Student: The binder covers a surface of strands and loops, rich in lysines and dotted with aromatic and aliphatic side chains, on a single-stranded DNA-binding protein from Pasteurellaceae.

The target sequence is MKDLSNYLLKVEILPDSKVVERSGVSEKTGKEWHIKTQQAYIHLGKPYPSEFKIKVPDGSEPYPEGFYYLHPLSFKVSSYLDNIQLNDIVLIPVDEY

The starting design, a helical minibinder of 94 residues, is GEEEEELEEFVEEMEDEEMMDDFFDMTQLFFNNNGTAAAIPAVNEILSEANIGDAGYRKETALELIQIARKYGLMPAFLRDLRELKRRHRRRRQ

Folding the sequences together gives this model.
Amino acid sequence: MKDLSNYLLKVEILPDSKVVERSGVSEKTGKEWHIKTQQAYIHLGKPYPSEFKIKVPDGSEPYPEGFYYLHPLSFKVSSYLDNIQLNDIVLIPVDEY
Amino acid sequence: GEEEEELEEFVEEMEDEEMMDDFFDMTQLFFNNNGTAAAIPAVNEILSEANIGDAGYRKETALELIQIARKYGLMPAFLRDLRELKRRHRRRRQ
Repeated sequence: MKDLSNYLLKVEILPDSKVVERSGVSEKTGKEWHIKTQQAYIHLGKPYPSEFKIKVPDGSEPYPEGFYYLHPLSFKVSSYLDNIQLNDIVLIPVDEY
Repeated sequence: GEEEEELEEFVEEMEDEEMMDDFFDMTQLFFNNNGTAAAIPAVNEILSEANIGDAGYRKETALELIQIARKYGLMPAFLRDLRELKRRHRRRRQ
């Protein structure tokens, strides 16, 4: 019986994963803008995982340290380009029993 | 000019996340078809981070892309594609 978990996109949040927060005010619109991102690592079949950033919505907590799978809602199909693109990243904790 | 002002007004009025997504997708296609060897990498780098911030940051990113179109003399063509995008979204709203 095949174990399909080896085909899932695995993501790690490390104990010391950085959270980066920046803000400012647009000269053109006068509106505030904010960035809040969390450092994470994805396993793409290479010897080492690859670093990437996860958007953390304002007022939300970053993901706690641990192992996750990438939820299918992290992807979208562009109606303009007709290709698969990343959406906002959604992580599912790996099941522990 | 008037062209830049129309683009900037559209960006300021973007409230719909789907409209923002379509604007960035249109921009990617536009610069792939019309950009110079120098403009394409600059646009692609900006687009790779267009979604990491809130709606205000995405608008800042859109304004930056307009400046690249101006820098490389592409405003009339870019505005043409913007108007086509507006027609597409008008159909969706009403």

How do they fit together?

Tutor: The binder's third and fourth helices and their connecting loop lie against the target's Trp33, His34 and Ile35. Its second and fifth helices meet the target's Tyr80, while its first reaches the loop bearing Lys28. All structures and binding effects here are model predictions, so experiments might show something different.

Student: Take the candidate Glu49Tyr. In the binder's third helix, Glu49 forms a salt bridge with the target's Lys53.

Tutor: It is predicted to bind worse. The tyrosine finds no lasting partner, so a charge pair is probably lost with nothing in return. The start remains the working design.

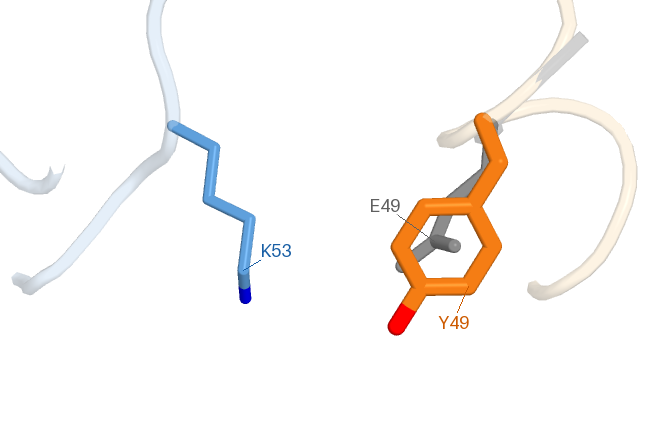
Glu49Tyr is shown near the target's Lys53, with the old side chain gray, the new one orange and target residues blue. Each close-up shows one of several predicted models, with close polar atoms joined by dashes; the text goes by what most predictions agree on, which may be fewer bonds.

Student: What about Asn51Ser/Ile52Ser, in the same helix? Asn51 grazes the target's Lys55 and Asp88, and Ile52 rests on its Ile35 and Thr37.

Tutor: The pair is predicted to impair binding severely, and no reliable complex emerges. A small polar serine plausibly cannot cover the nonpolar patch that isoleucine does, though the two effects are not separated.

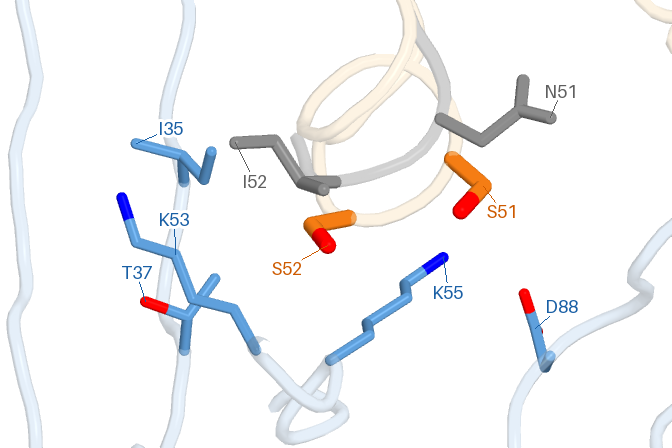
Asn51Ser and Ile52Ser appear with the target's Ile35, Thr37, Lys53, Lys55 and Asp88.

Student: And Glu12Lys/Asp25Trp? The binder's Glu12, in the first helix, touches the target's Thr29. Asp25, in the second, hydrogen-bonds to the target's Ser78 and Gln85 and lies against Tyr80 and Leu81.

Tutor: This candidate is far inferior by the score, and its placement is uncertain. Tryptophan is bulky and cannot accept hydrogen bonds as aspartate does, while lysine adds positive charge near a lysine-rich loop. Either could be responsible.

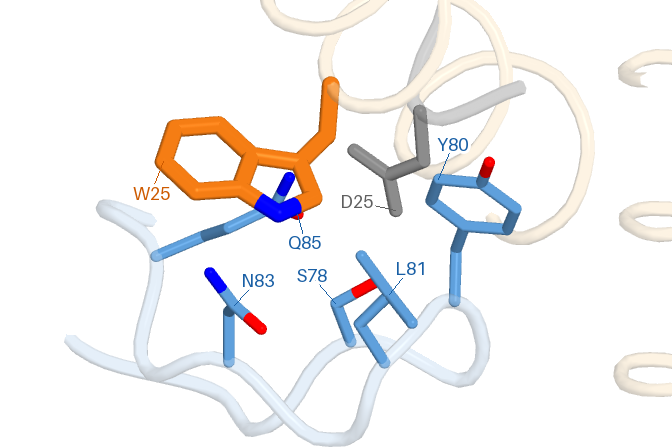
Asp25Trp is drawn among the target's Ser78, Tyr80, Leu81, Asn83 and Gln85.

Student: Gln28, in the binder's second helix, only brushes the target's Leu81. What does Gln28Ser do?

Tutor: Predicted binding is about the same. Serine makes no persistent contact, which suggests that the glutamine contributes little. The replacement is not kept.

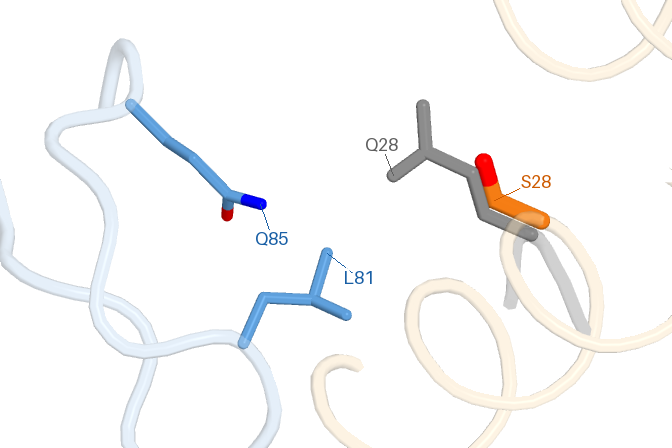
Gln28Ser is shown beside the target's Leu81 and Gln85.

Student: How does Asn51Gln/Gly56Ile fare? Asn51 has its faint contacts with Lys55 and Asp88, and Gly56, in the binder's fourth helix, skims the target's Glu32 and Trp33.

Tutor: It is level by the score and is set aside. Gln51 still grazes Lys55, and Ile56 settles against the target's Lys31, Glu32 and Trp33. However, the binder's Glu8 and Glu12 lose their packing on Lys28 and Thr29, and Glu49 loses its salt bridge, so gains and losses may cancel.

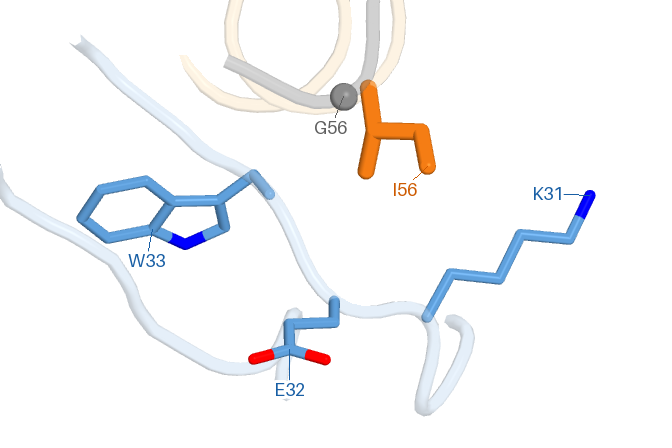
Gly56Ile appears with the target's Lys31, Glu32 and Trp33.

Student: Asp21, in the binder's second helix, pairs with the target's Lys76. What happens with Asp21Glu?

Tutor: That replacement is predicted to impair binding. The salt bridge survives, but the first helix loses its contacts with the target's Lys28 and Thr29. Perhaps the longer side chain shifts how the binder sits.

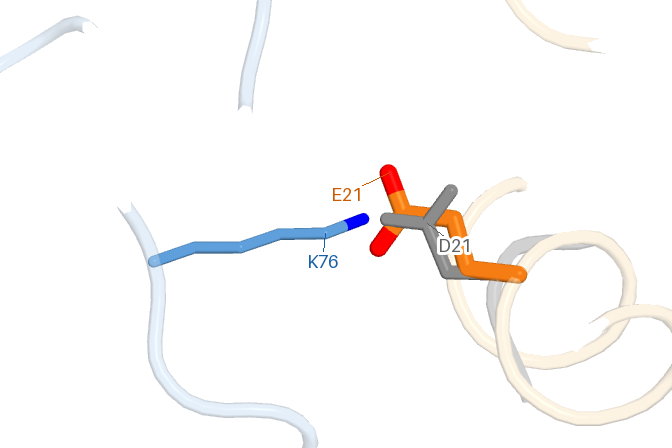
Asp21Glu is drawn with the target's Lys76.

Student: And Glu49Asp, which shortens the binder's partner for Lys53?

Tutor: It is predicted to bind much worse, with no dependable arrangement on the target. Shorter reach is a tempting explanation, but there are no trustworthy contacts to check it against.

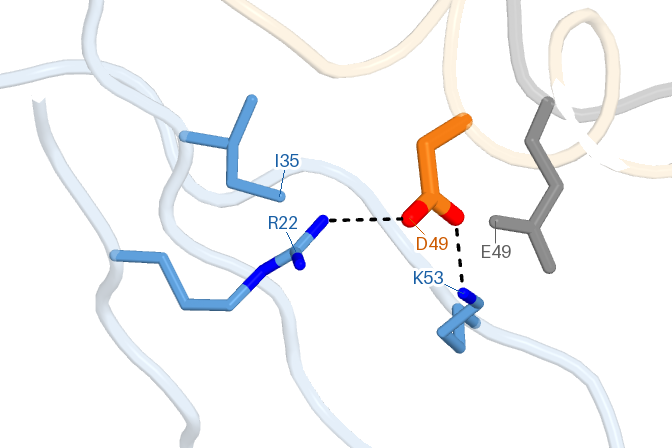
Glu49Asp is shown near the target's Arg22, Ile35 and Lys53.

Student: Suppose it comes as Glu49Asp/Leu63Tyr. Besides that salt bridge, this involves Leu63, in the binder's fourth helix, which leans on the target's Lys28.

Tutor: The pair roughly ties with the working design by the score and is not adopted. Asp49 does bridge to Lys53 here, so reach alone cannot explain the previous result. Tyr63 lies against Lys28 and appears to offset the cost of the aspartate, perhaps because a ring suits the nonpolar stem of a lysine.

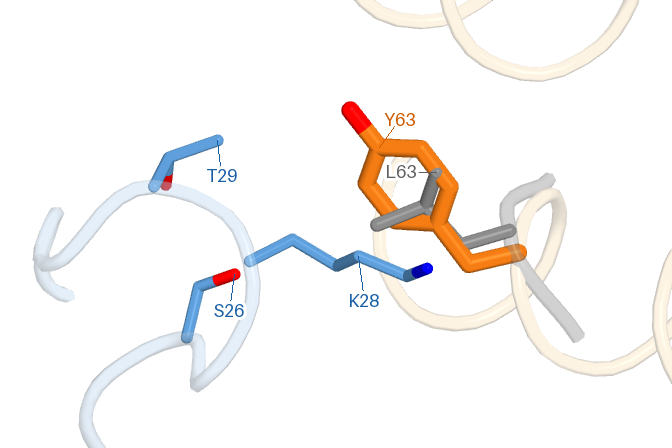
Leu63Tyr appears beside the target's Ser26, Lys28 and Thr29.

Student: In the binder's first helix, Glu8 both touches the target's Lys28 and forms a salt bridge with it. What of Glu8Trp?

Tutor: Binding is predicted to be essentially unchanged, so the working design stays. Tryptophan only grazes Thr29, suggesting that this peripheral salt bridge is dispensable.

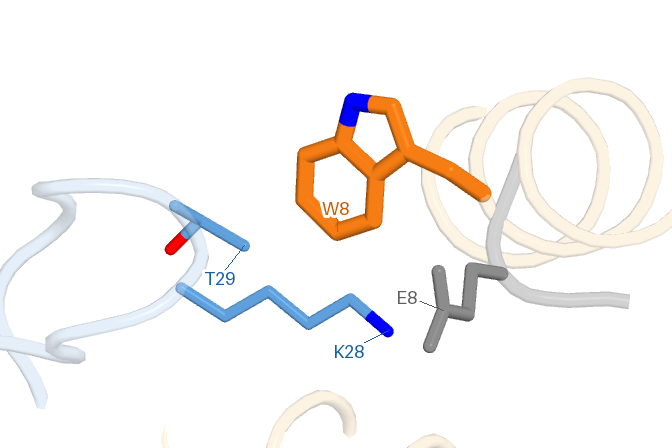
Glu8Trp is drawn with the target's Lys28 and Thr29.

Student: Consider Glu49Ile/Asn51Gln, replacing the binder's partner for Lys53 and its light contact with Lys55 and Asp88.

Tutor: By the score it is far inferior, and the complex is poorly defined. Gln51 is tolerated alongside Ile56, so suspicion falls on losing the acid at 49, though this pair does not prove it.

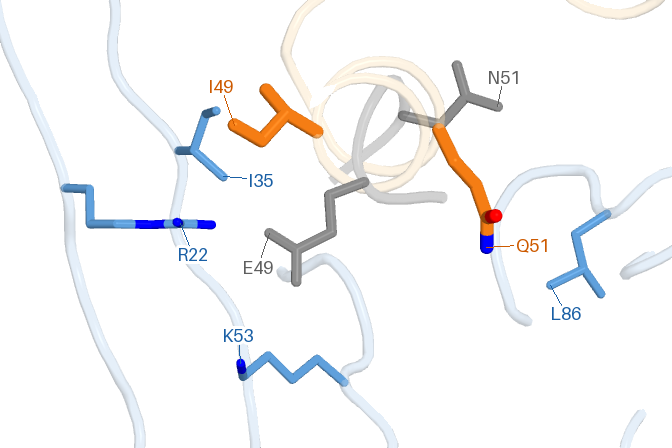
Glu49Ile and Asn51Gln are shown with the target's Arg22, Ile35, Lys53 and Leu86.

Student: What about Tyr57Leu/Arg88Tyr? The binder's Tyr57, in the fourth helix, covers the target's Trp33 and Ile35, and its Arg88, in the fifth, lies along Tyr80.

Tutor: These are predicted to impair binding, and the binder has no reliable placement. Leucine offers tryptophan less surface than a ring does, and tyrosine lacks arginine's charge and flexibility. Both aromatic patches may be disturbed, but the blame cannot be divided.

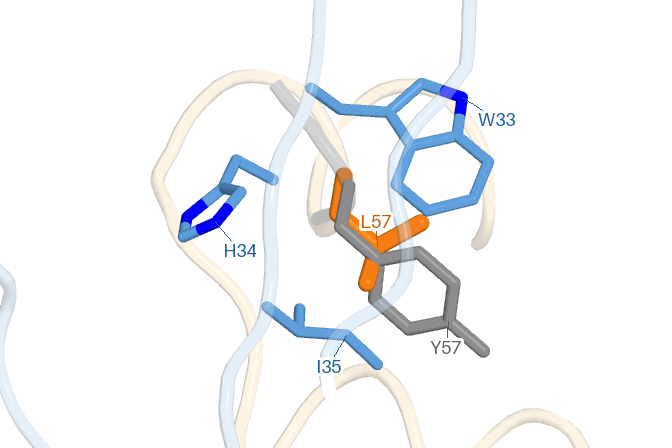
Tyr57Leu appears against the target's Trp33, His34 and Ile35.

Student: Ile52 in the binder rests on the target's Ile35 and Thr37. How does Ile52Leu compare?

Tutor: It is predicted to bind much better and becomes the working design. Leu52 keeps those contacts and also reaches the target's Lys53 and Lys55. Leucine has the same size but branches farther from the backbone, which probably lets it meet the lysines' nonpolar stems. It also generally suits a helix better.

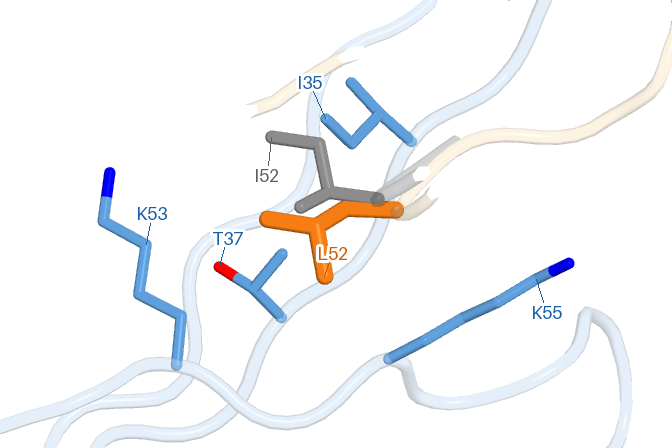
Ile52Leu is drawn among the target's Ile35, Thr37, Lys53 and Lys55.

Student: On that background, what does Leu47Ile/Leu63Phe do? Leu47, in the binder's third helix, has no regular target contact, and Leu63 leans on Lys28.

Tutor: The pair is predicted to improve binding, and both replacements join the working design. Phe63 spans the target's Lys28 and Thr29, while Ile47 makes no lasting contact. The binder's Glu12 leaves Thr29, and Glu49 trades Lys53 for the target's Arg22. The ring's broader coverage is a plausible cause, but Ile47 could contribute from within the binder.

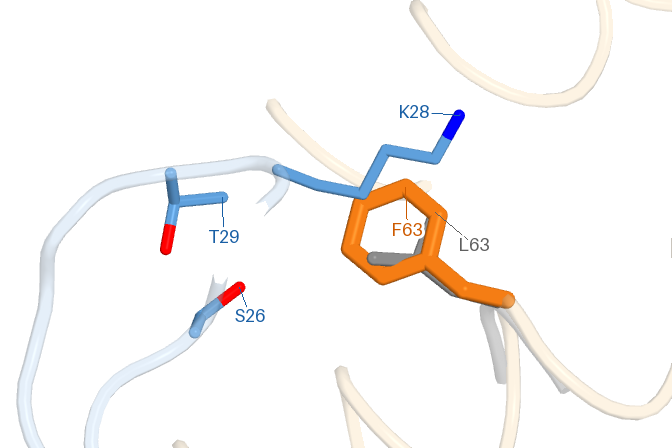
Leu63Phe is shown with the target's Ser26, Lys28 and Thr29.

Student: And Glu49Leu/Lys59Glu? Glu49 now pairs with Arg22, while Lys59, in the binder's fourth helix, has no steady partner.

Tutor: That candidate is inferior by the score and is dropped. Glu59 gains packing and a salt bridge with the target's Lys31, but Leu49 only brushes Ile35 and Lys53. The binder's Glu8 also loses its bridge, and its Asp54 comes near the target's like-charged Asp58. The new charge pair seemingly cannot repay these costs.

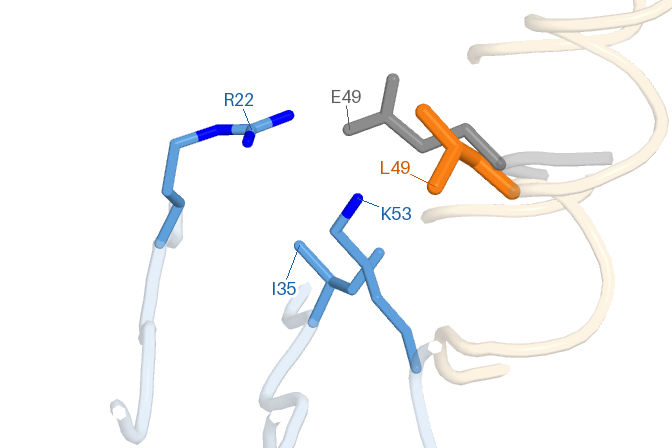
Glu49Leu appears near the target's Arg22, Ile35 and Lys53.

Student: What if Asn51Arg replaces the binder's faint contact with Lys55 and Asp88?

Tutor: Predicted binding hardly moves, and it is not retained. The arginine sits near the target's Lys76, another positive charge, apparently at little cost.

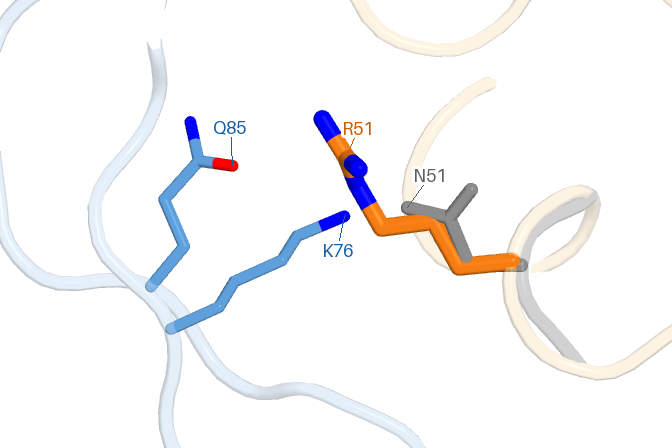
Asn51Arg is drawn with the target's Lys76 and Gln85.

Student: Glu5, in the binder's first helix, makes no steady target contact. How does Glu5Lys fare?

Tutor: It is comparable by the score, leaving the working design as it is. The lysine finds no partner either, which probably explains the tolerance. Elsewhere, the binder's Glu49 picks up contact with Ile35.

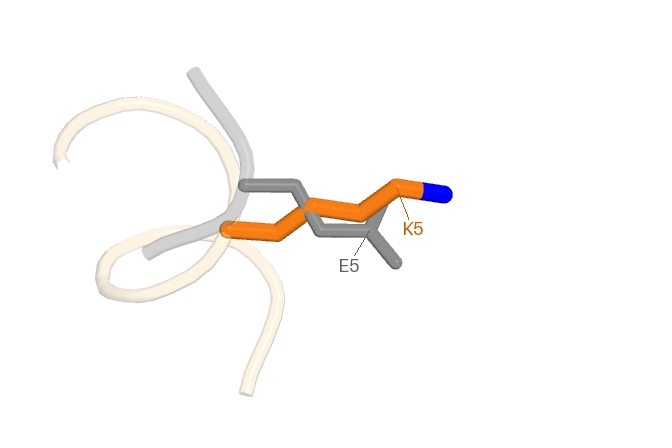
Glu5Lys is shown with no target residue close enough to draw.

Student: What about Gly56Ala, where the binder's glycine skims Glu32 and Trp33?

Tutor: It is predicted to bind about equally well and is not carried forward. Alanine nestles against Trp33, and the binder's Glu15 gains a salt bridge with the target's Lys31. As with isoleucine here, extra contact brings no clear benefit.

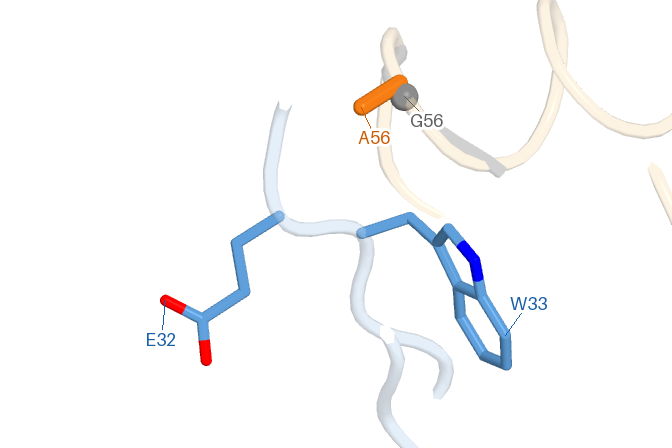
Gly56Ala appears beside the target's Glu32 and Trp33.

Student: Take Asp21Ser/Gly53Asn. Asp21 pairs with Lys76, and Gly53, in the loop after the binder's third helix, hydrogen-bonds through its backbone to the target's Lys55.

Tutor: Together they are predicted to impair binding greatly, leaving no credible bound structure. Serine gives up the charge pair, and asparagine may crowd the loop. Either or both could matter.

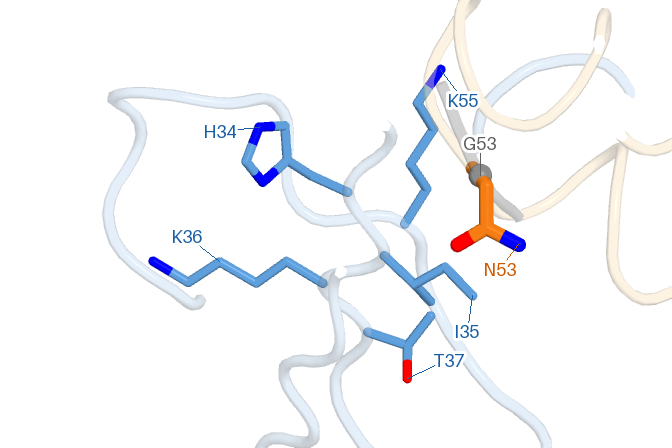
Gly53Asn is drawn with the target's His34, Ile35, Lys36, Thr37 and Lys55.

Student: And Gly53Glu alone, at that backbone contact with Lys55?

Tutor: It is predicted to bind far worse, again without a trustworthy placement, even though an acid might seem to suit a nearby lysine. The loop probably needs glycine's small size or backbone freedom, which would fit the asparagine result too.

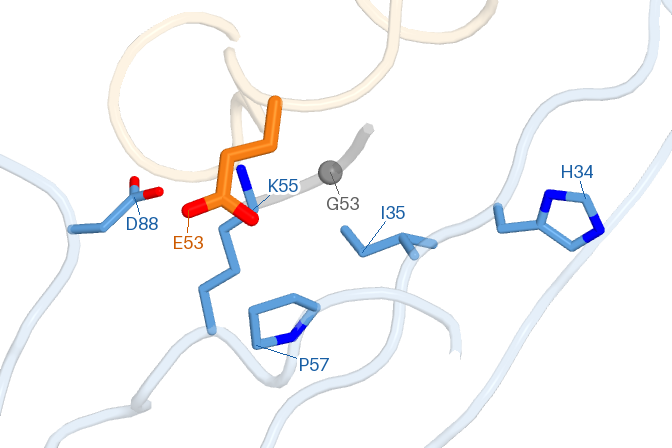
Gly53Glu is laid onto the earlier design's pose, near the target's His34, Ile35, Lys55, Pro57 and Asp88.

Student: Which design comes out best overall?

Tutor: The one carrying Leu47Ile/Ile52Leu/Leu63Phe. It is predicted to bind much better than the start, with a confidently modelled interface.

Its sequence is GEEEEELEEFVEEMEDEEMMDDFFDMTQLFFNNNGTAAAIPAVNEIISEANLGDAGYRKETAFELIQIARKYGLMPAFLRDLRELKRRHRRRRQ

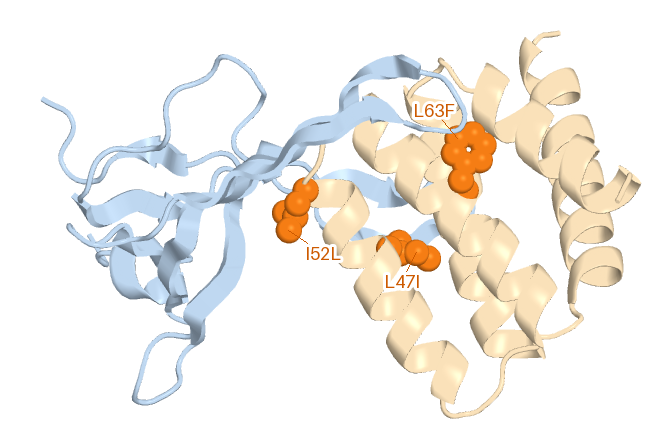
The whole final complex has the target pale blue, the binder pale orange and the side chains that differ from the start as orange spheres.

Student: So what does this target want from a binder?

Tutor: The predictions most clearly favor leucine at binder position 52, covering the target's Ile35, Thr37, Lys53 and Lys55, followed by glycine at 53. Beside these, the binder's Asp54 hydrogen-bonds to His34, Tyr57 covers Trp33 and Ile35, and Glu60 hydrogen-bonds to Ser26, though none of them is varied alone. A ring at 63 appears to suit the target's Lys28 loop.

They also favor glutamate at binder position 49, facing Arg22 or Lys53, and aspartate at 21, facing Lys76. In the model, the binder's Asp25 holds Ser78 and Gln85, while its Met26, Leu29, Leu85 and Arg88 surround the target's Tyr80 and Leu81.

Binder positions 5, 8, 28, 51 and 56 look tolerant but offer no predicted gain. The predictions argue against adding a side chain at 53, removing the acid at 49 or lengthening the one at 21. On evidence from paired replacements only, they also discourage a small polar residue at 52, a bulky one at 25 and loss of the ring at 57.